The target was a Trm112 family protein from a Verrucomicrobiota bacterium, and the sequence used may represent a single domain of it.

Target sequence: MEETLLELLCAPLSHAALRMASSTELRQINSRIQQRLIRNRDGSILDIELDGSLLCESEKTCYPIRDGLPVLVPGEAFDWPLTS

The site took in a helix near the target's N-terminus (Glu2, Glu3, Leu6 and Glu7) and the following Leu9, a strand from Leu18 to Met20 with the flanking Ala17, Ala21 and Ser22, and a helix carrying Ser23, Thr24 and Arg27. Leu54, Glu57, Ile65, Gly68 and Pro70 completed it. The binder was a 125-residue nanobody (VHH), numbered sequentially along its chain rather than by an antibody scheme.

Starting design: QVQLVESGGGSVQAGGSLRLSCAASGKDVNPGFYGWFRQAPGKEREGVAALFTIGRKPYYADSVKGRFTVSLDNAKNTVYLQMNSLKPEDTALYYCAATTRIPSGWSSPSEYDYWGQGTQVTVSA

Co-folded model of the target and the binder:
Amino acid sequence: MEETLLELLCAPLSHAALRMASSTELRQINSRIQQRLIRNRDGSILDIELDGSLLCESEKTCYPIRDGLPVLVPGEAFDWPLTS
Amino acid sequence: QVQLVESGGGSVQAGGSLRLSCAASGKDVNPGFYGWFRQAPGKEREGVAALFTIGRKPYYADSVKGRFTVSLDNAKNTVYLQMNSLKPEDTALYYCAATTRIPSGWSSPSEYDYWGQGTQVTVSA
């Protein structure tokens, strides 16, 4: 039984715990992406819907899941929920 | 809030097959892991199989590798356990479990937040 995959699935800088974005959250995220309302920390506007997302509640950020792979890169994170 | 309902249990002769189903329903269903556990009388609950929904990576206990296959139908939010070459030792109450958190290990019952009621599998010699 290999447990090491799960030890690597935390926020890349804070090491905080992650959870799956809910179905409702993912729909909301993808709606905002379609409207080009999501900017990641690298400054890029997301324009391709995500397969899923990993939410860090303590950071109030999400990390994308693309093609079945979590993208745990600080620059790929985006704020969620949006607070303005 | 996830509700899990198992089905497909029953009695079968040794060497036979059964397929268990676990339908997930409720508000905002998106588990990161599904797990199958079993508990025989007088024994502790043990992990049988699990599926990491990202990438659909399966995990199996050594005692069932090559005989059991876990799979997921995302459109129906239903996870399956195909059990082939069943042995009397596989007799147990089988539980489906799920969690939306990313657990530290696939086979630890305490890591799973949601549980079904269980479905009985009985394998006759």
């Amino acid at each position: 039984m290999e447990e090491t995959l799960l030890e690597l699935l935390c926020a890349p800088l804070s090491h905080a715990a992650l959870r799956m974005a809910s179905s409702t959250e993912l729909r909301q995220i993808n709606s905002r992406i379609q409207q080009r309302l999501i900017r990641n920390r690298d400054g890029s506007i997301l324009d391709i819907e995500l397969d899923g997302s990993l939410l860090c509640e303590s950071e109030k950020t999400c990390y994308p899941i693309r093609d079945g792979l979590p993208v745990l890169v600080p620059g790929e994170a985006f704020d969620w929920p949006l607070t303005s | 809030q996830v509700q899990l309902v198992e089905s497909g249990g029953g009695s079968v002769q040794a060497g036979g097959s059964l397929r268990l189903s676990c339908a997930a329903s409720g508000k905002d269903v998106n588990p990161g892991f599904y797990g199958w556990f079993r508990q025989a009388p007088g024994k502790e609950r043990e992990g049988v199989a699990a599926l990491f929904t990202i990438g659909r990576k399966p995990y199996y206990a050594d005692s069932v590798k090559g005989r059991f296959t876990v799979s997921l139908d995302n459109a129906k939010n239903t996870v399956y356990l195909q059990m082939n070459s069943l042995k009397p030792e596989d007799t147990a109450l089988y539980y489906c479990a799920a969690t939306t958190r990313i657990p530290s290990g696939w086979s630890s019952p305490s890591e799973y937040d949601y549980w079904g009621q269980g479905t009985q599998v009985t394998v006759s010699a």

All structures and outcomes described here were computed, and none was confirmed by experiment. Each step made one or more substitutions in the best design so far and was judged against it.

The first step, F52L in CDR2, ranked better than the starting design and was carried forward. With phenylalanine here, the nanobody had no reliably predicted position on the target, whereas its new Leu52 rested against the target's Leu9. A smaller, branched side chain may have suited this hydrophobic spot better than a rigid aromatic ring.

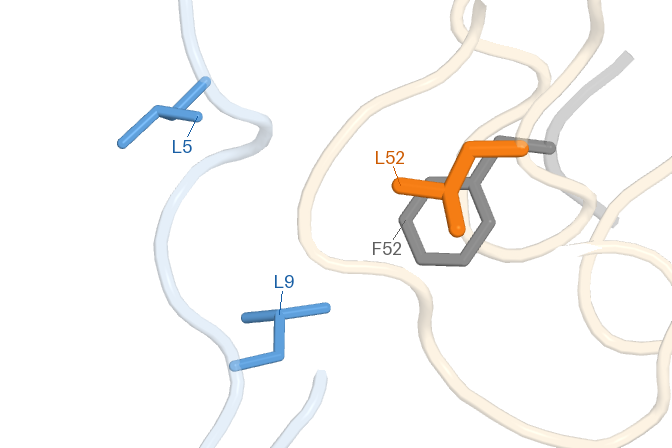
The F52L substitution beside the target's Leu5 and Leu9, with the old side chain in gray, the new one in orange and target residues in blue. Each close-up shows one of several predicted models, with close polar atoms joined by dashes; the discussion ignores those that don't recur across predictions.

P103I in CDR3 ranked far worse and was discarded. The binder's Pro103 had only grazed the target's Leu6, yet with isoleucine the complex could no longer be modelled with confidence. So light a contact hardly explained the loss, and proline's ring may have mattered more for restraining the loop.

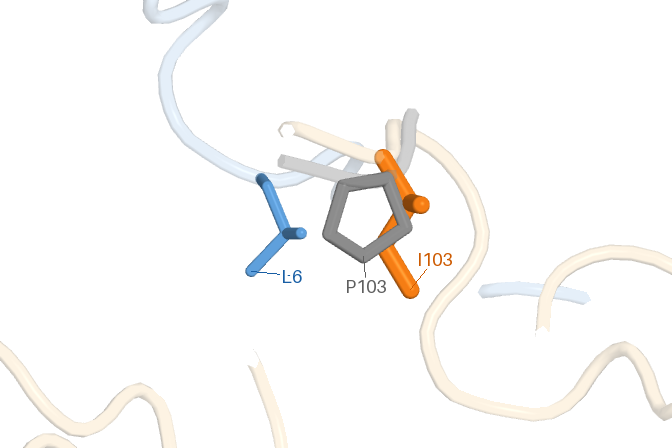
P103I near the target's Leu6, with the variant laid onto the earlier design's pose.

The predicted effect of S108Y, also in CDR3, was negative, and serine was retained. The binder's Ser108 had made no consistent contact with the target, but the tyrosine variant lacked a dependable binding pose. The contacts offered no explanation.

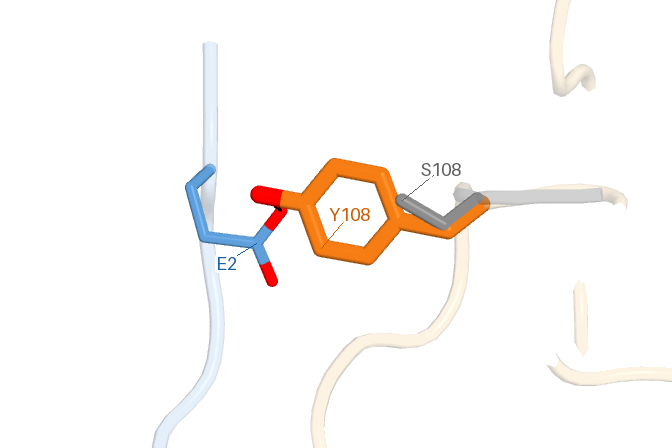
S108Y shown with the target's Glu2.

The next step combined K57I in CDR2 with R101W in CDR3, and the result ranked higher, becoming the best design so far. The binder's Lys57 had formed no lasting contact, and Ile57 only brushed the target's Leu5. At position 101, arginine had skimmed the target's Leu18 and Arg19, while tryptophan lay against both and also against Ala17 and Glu57. A broad indole ring can cover nonpolar surface, and it brings no positive charge close to the target's Arg19. This step alone, however, could not divide the credit between the substitutions.

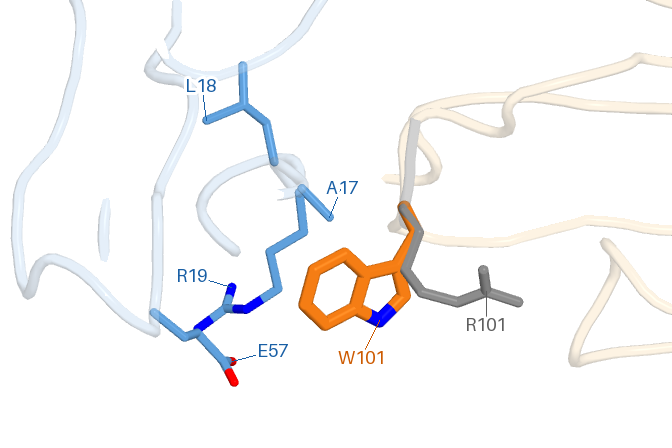
R101W with the target's Ala17, Leu18, Arg19 and Glu57.

With L52M, the nanobody was predicted to bind much more weakly, so leucine stayed. The binder's Leu52 had by then been in contact with both Leu6 and Leu9 of the target, but methionine kept only Leu9. The binder's Trp106 also lost its packing against the target's Glu3. Together with the earlier phenylalanine, this suggested that the position required leucine's branched shape as well as its hydrophobicity.

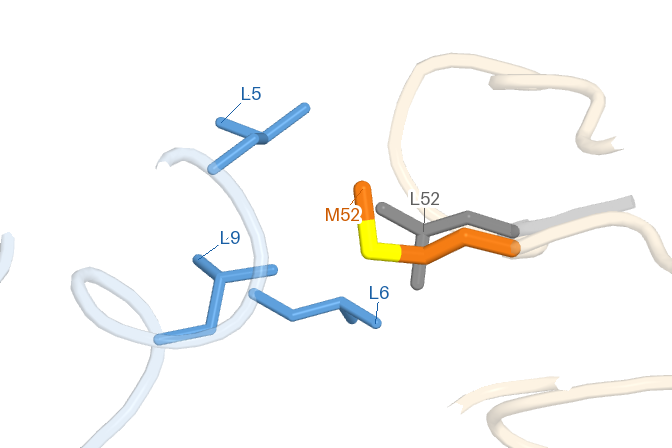
L52M with the target's Leu5, Leu6 and Leu9.

Y59W in CDR2 together with P103G in CDR3 ranked far lower, and neither was kept. The binder's Tyr59 had lain against the target's Glu2 and Leu6, and Pro103 had lightly touched Leu6; the double variant could not be placed reliably. Tryptophan added bulk beside the helix and glycine probably loosened CDR3, but their effects could not be separated here.

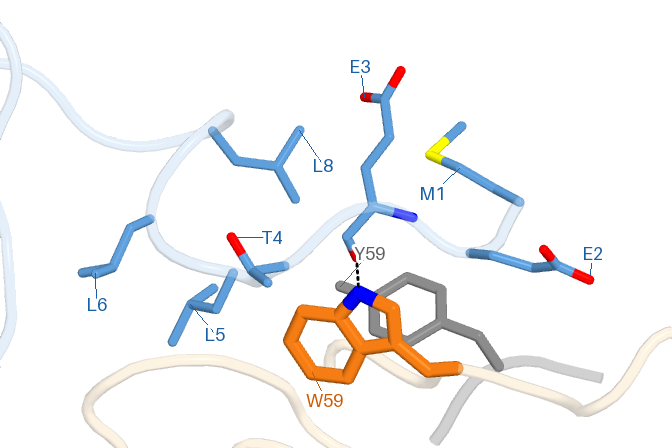
Y59W beside the target's N-terminal residues, including Glu2, Leu5 and Leu6.

Y59E ranked worse and was set aside. Where tyrosine had packed against the target's Glu2 and Leu6, glutamate made only marginal contact with Met1 and Glu2. The binder's Phe33 and Leu52 also came away from the target's Leu6, and its Trp106 from Glu3. Exchanging a ring for a negative charge beside an acidic helix plausibly unsettled this whole side of the interface.

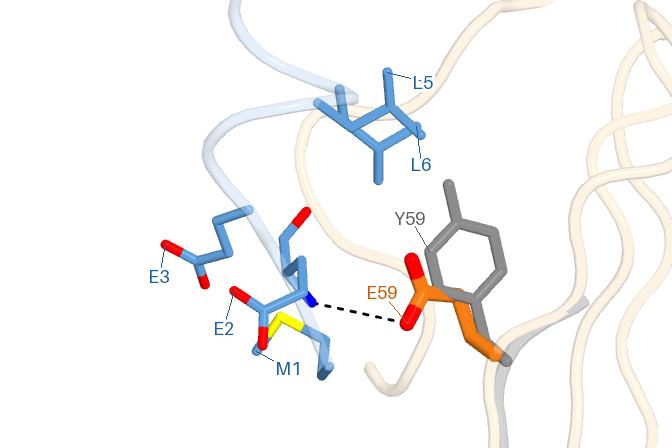
Y59E with the target's Met1, Glu2, Glu3, Leu5 and Leu6.

For P31Y in CDR1 the predicted effect was positive, and the variant became the best design so far. Proline and tyrosine alike made only glancing contact with the target's Met20. The difference appeared nearby, where the binder's Asp28 gave up its packing against the target's Ser22 and gained a backbone-to-backbone hydrogen bond with Ser23. The benefit therefore seemed indirect, perhaps because removing proline let CDR1 settle differently.

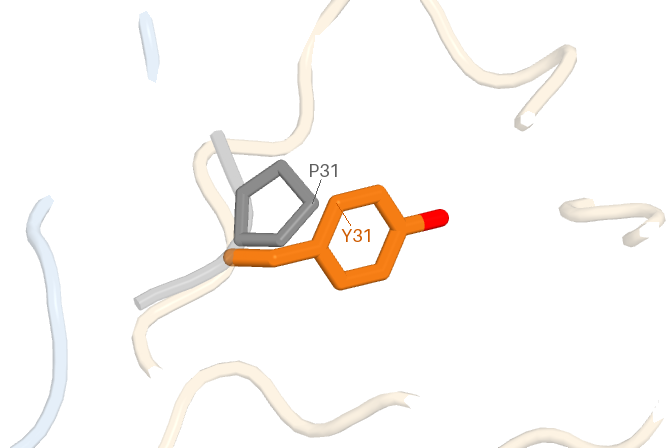
P31Y, with no target residue close enough to be drawn.

The CDR1 pair N30V and G32A left the ranking essentially unchanged and was not adopted. The binder's Asn30 had packed against the target's Met20 and formed a hydrogen bond to the backbone of Ala21. Valine could not make that bond, but it kept Met20 and added contact with Ser22. Position 32 just reached Met20 as either glycine or alanine. The added packing may have offset the lost polar contact.

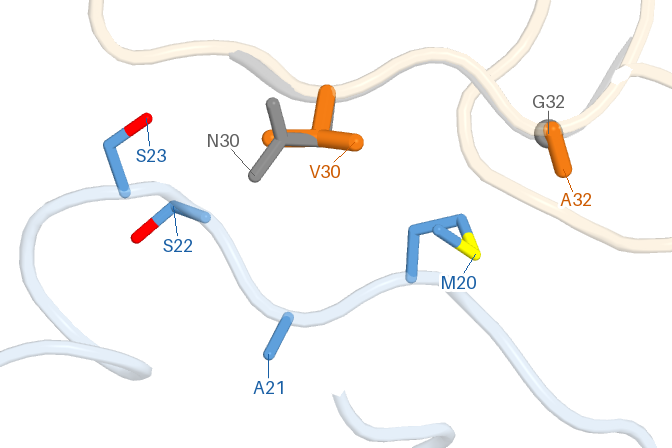
N30V and G32A with the target's Met20, Ala21, Ser22 and Ser23.

Y59W, this time alone, ranked lower and was not retained. Tryptophan reproduced the contacts that tyrosine then made, namely a hydrogen bond to the backbone of the target's Glu2 and packing against Glu2 and Leu6. Elsewhere, however, the binder's Asp28 lost its backbone bond with the target's Ser23. The local contacts did not account for the decline, although the larger ring might have shifted the nanobody on the site.

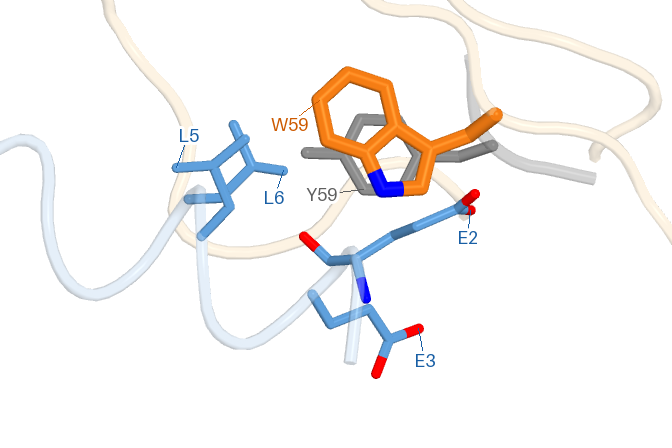
Y59W with the target's Glu2, Glu3, Leu5 and Leu6.

I54S in CDR2 had a large negative predicted effect, and isoleucine remained. The binder's Ile54 had nestled against a hydrophobic cluster formed by the target's Met20, Leu54 and Pro70, and with serine no credible pose emerged. A small polar side chain would have left this surface poorly covered, which suggested that isoleucine served as an anchor.

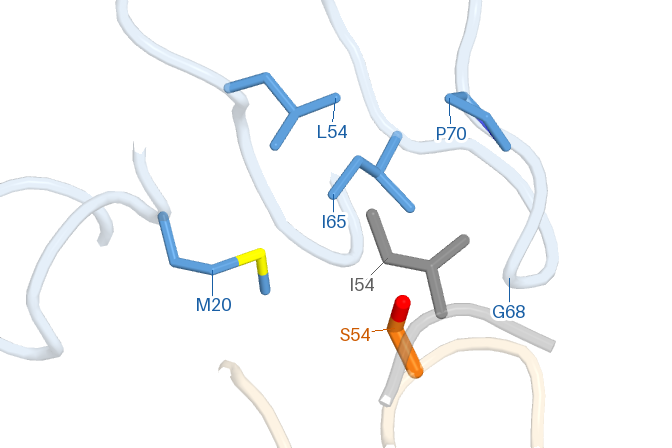
I54S near the target's Met20, Leu54, Ile65, Gly68 and Pro70, with the variant laid onto the earlier design's pose.

Combining D28T and N30M in CDR1 gave a design that ranked far worse and was dropped. Besides its backbone bond with the target's Ser23, the binder's Asp28 had packed against Thr24 and hydrogen-bonded to both its side chain and its backbone. Asn30 had engaged the target's Met20 and Ala21. With both replaced, the position of the nanobody became uncertain. The earlier tolerance of valine at position 30 cast suspicion on the loss of aspartate, but the longer methionine could also have interfered.

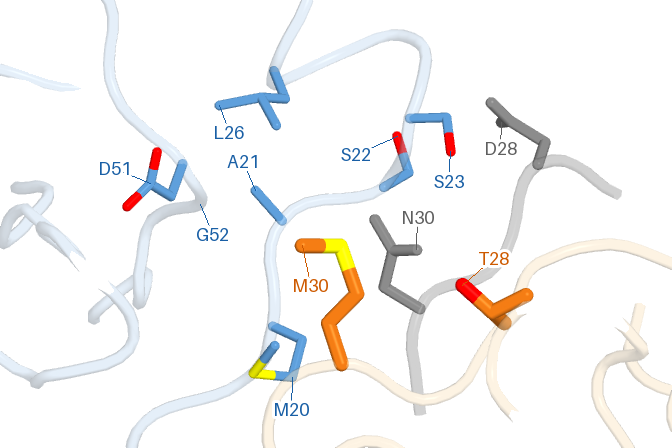
D28T and N30M near the target's Met20 to Ser23, with the variant laid onto the earlier design's pose.

The D28N variant was predicted to bind more weakly and was not taken forward. Asparagine preserved the backbone bond with the target's Ser23 and a hydrogen bond to Thr24, but lost aspartate's bond to the Thr24 backbone and its packing against that residue. A carboxylate is well suited to the free backbone NH groups at the start of a helix, and the neutral amide was probably a poorer partner there.

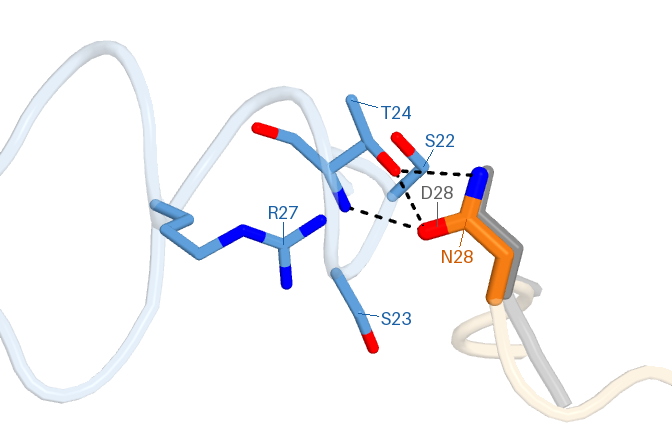
D28N with the target's Ser22, Ser23, Thr24 and Arg27.

L52F paired with P103M ranked much lower, leaving the best design so far in place. The binder's Leu52 had contacted the target's Leu6 and Leu9, and Pro103 had by then settled against Leu6; the variant had no well-defined pose. Either substitution could have been responsible, since earlier designs with phenylalanine at 52 or without proline at 103 had also lacked one.

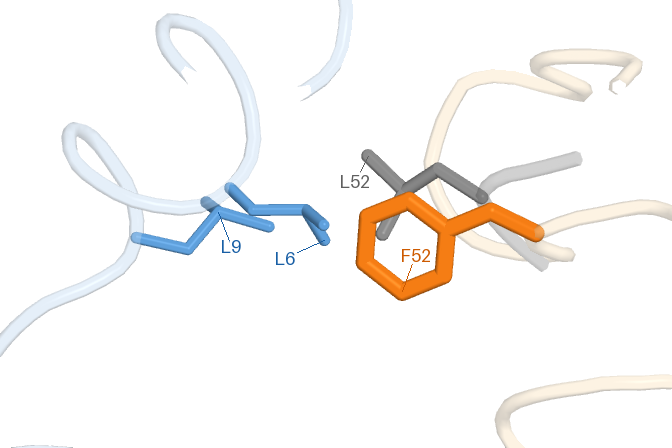
L52F with the target's Leu6 and Leu9.

The reversion W101R ranked worse, so tryptophan was kept. Its broad contact with the target's Ala17, Leu18, Arg19 and Glu57 shrank to arginine's faint contact with Leu18 and Arg19. This isolated a contribution from the binder's Trp101, presumably through better surface coverage, while the value of Ile57 remained unresolved.

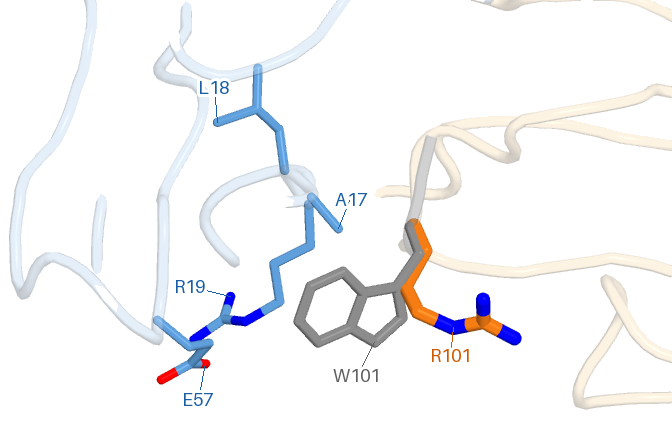
W101R with the target's Ala17, Leu18, Arg19 and Glu57.

The predicted effect of T100Y in CDR3 was negative, and threonine stayed. Tyrosine maintained threonine's backbone-to-backbone hydrogen bond with the target's Met20 and added packing against Arg19, but the binder's Asp28 lost its backbone bond with the target's Ser23. The extra bulk may have gained a local contact at the cost of displacing CDR1.

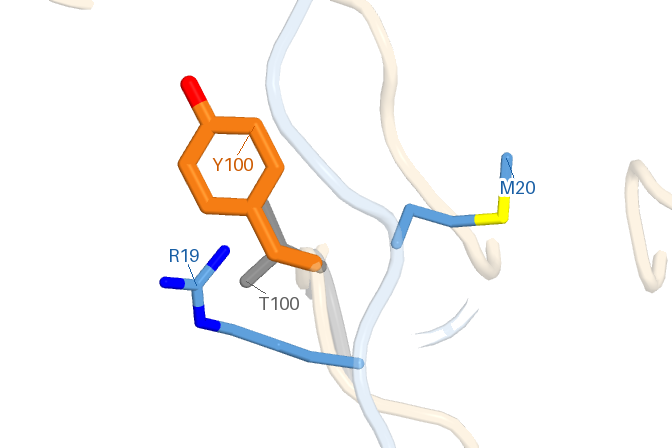
T100Y with the target's Arg19 and Met20.

The best design overall carried P31Y, F52L, K57I and R101W. It ranked far better than the starting design, although its interface was predicted with only moderate confidence.

Final design: QVQLVESGGGSVQAGGSLRLSCAASGKDVNYGFYGWFRQAPGKEREGVAALLTIGRIPYYADSVKGRFTVSLDNAKNTVYLQMNSLKPEDTALYYCAATTWIPSGWSSPSEYDYWGQGTQVTVSA

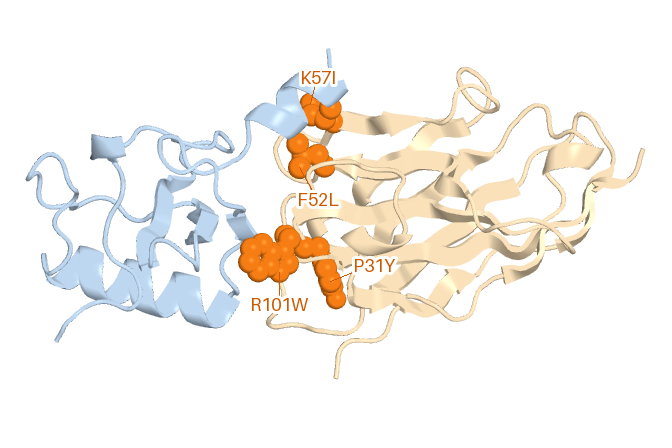
The whole final complex, with the target in pale blue, the binder in pale orange and the side chains that differ from the start as orange spheres.

Taken together, the predictions favored closely fitted hydrophobic side chains supported by hydrogen bonds to the target's backbone. The target's N-terminal helix and Leu9 were best served by a branched leucine at binder position 52, tyrosine at 59 and proline at 103, with the binder's Phe33 also meeting Leu6. The target's Met20, Leu54 and Pro70 called for a substantial nonpolar residue such as isoleucine at binder position 54. Along the target's strand, the binder's Thr100 and Ile102 paired their backbones with Met20 and Leu18, respectively; Ile102 also packed against the target's Leu9, Leu18 and Leu54, though it was never varied. Position 101 favored tryptophan's broad ring. In CDR1, the models preferred aspartate at 28, facing the target's Ser23 and Thr24, and tyrosine over proline at 31, while positions 30 and 32 tolerated a modest joint change. They argued against a negative charge or a larger ring at 59, methionine or phenylalanine at 52, a small polar residue at 54, replacement of Pro103, and bulky tyrosines at 100 or 108.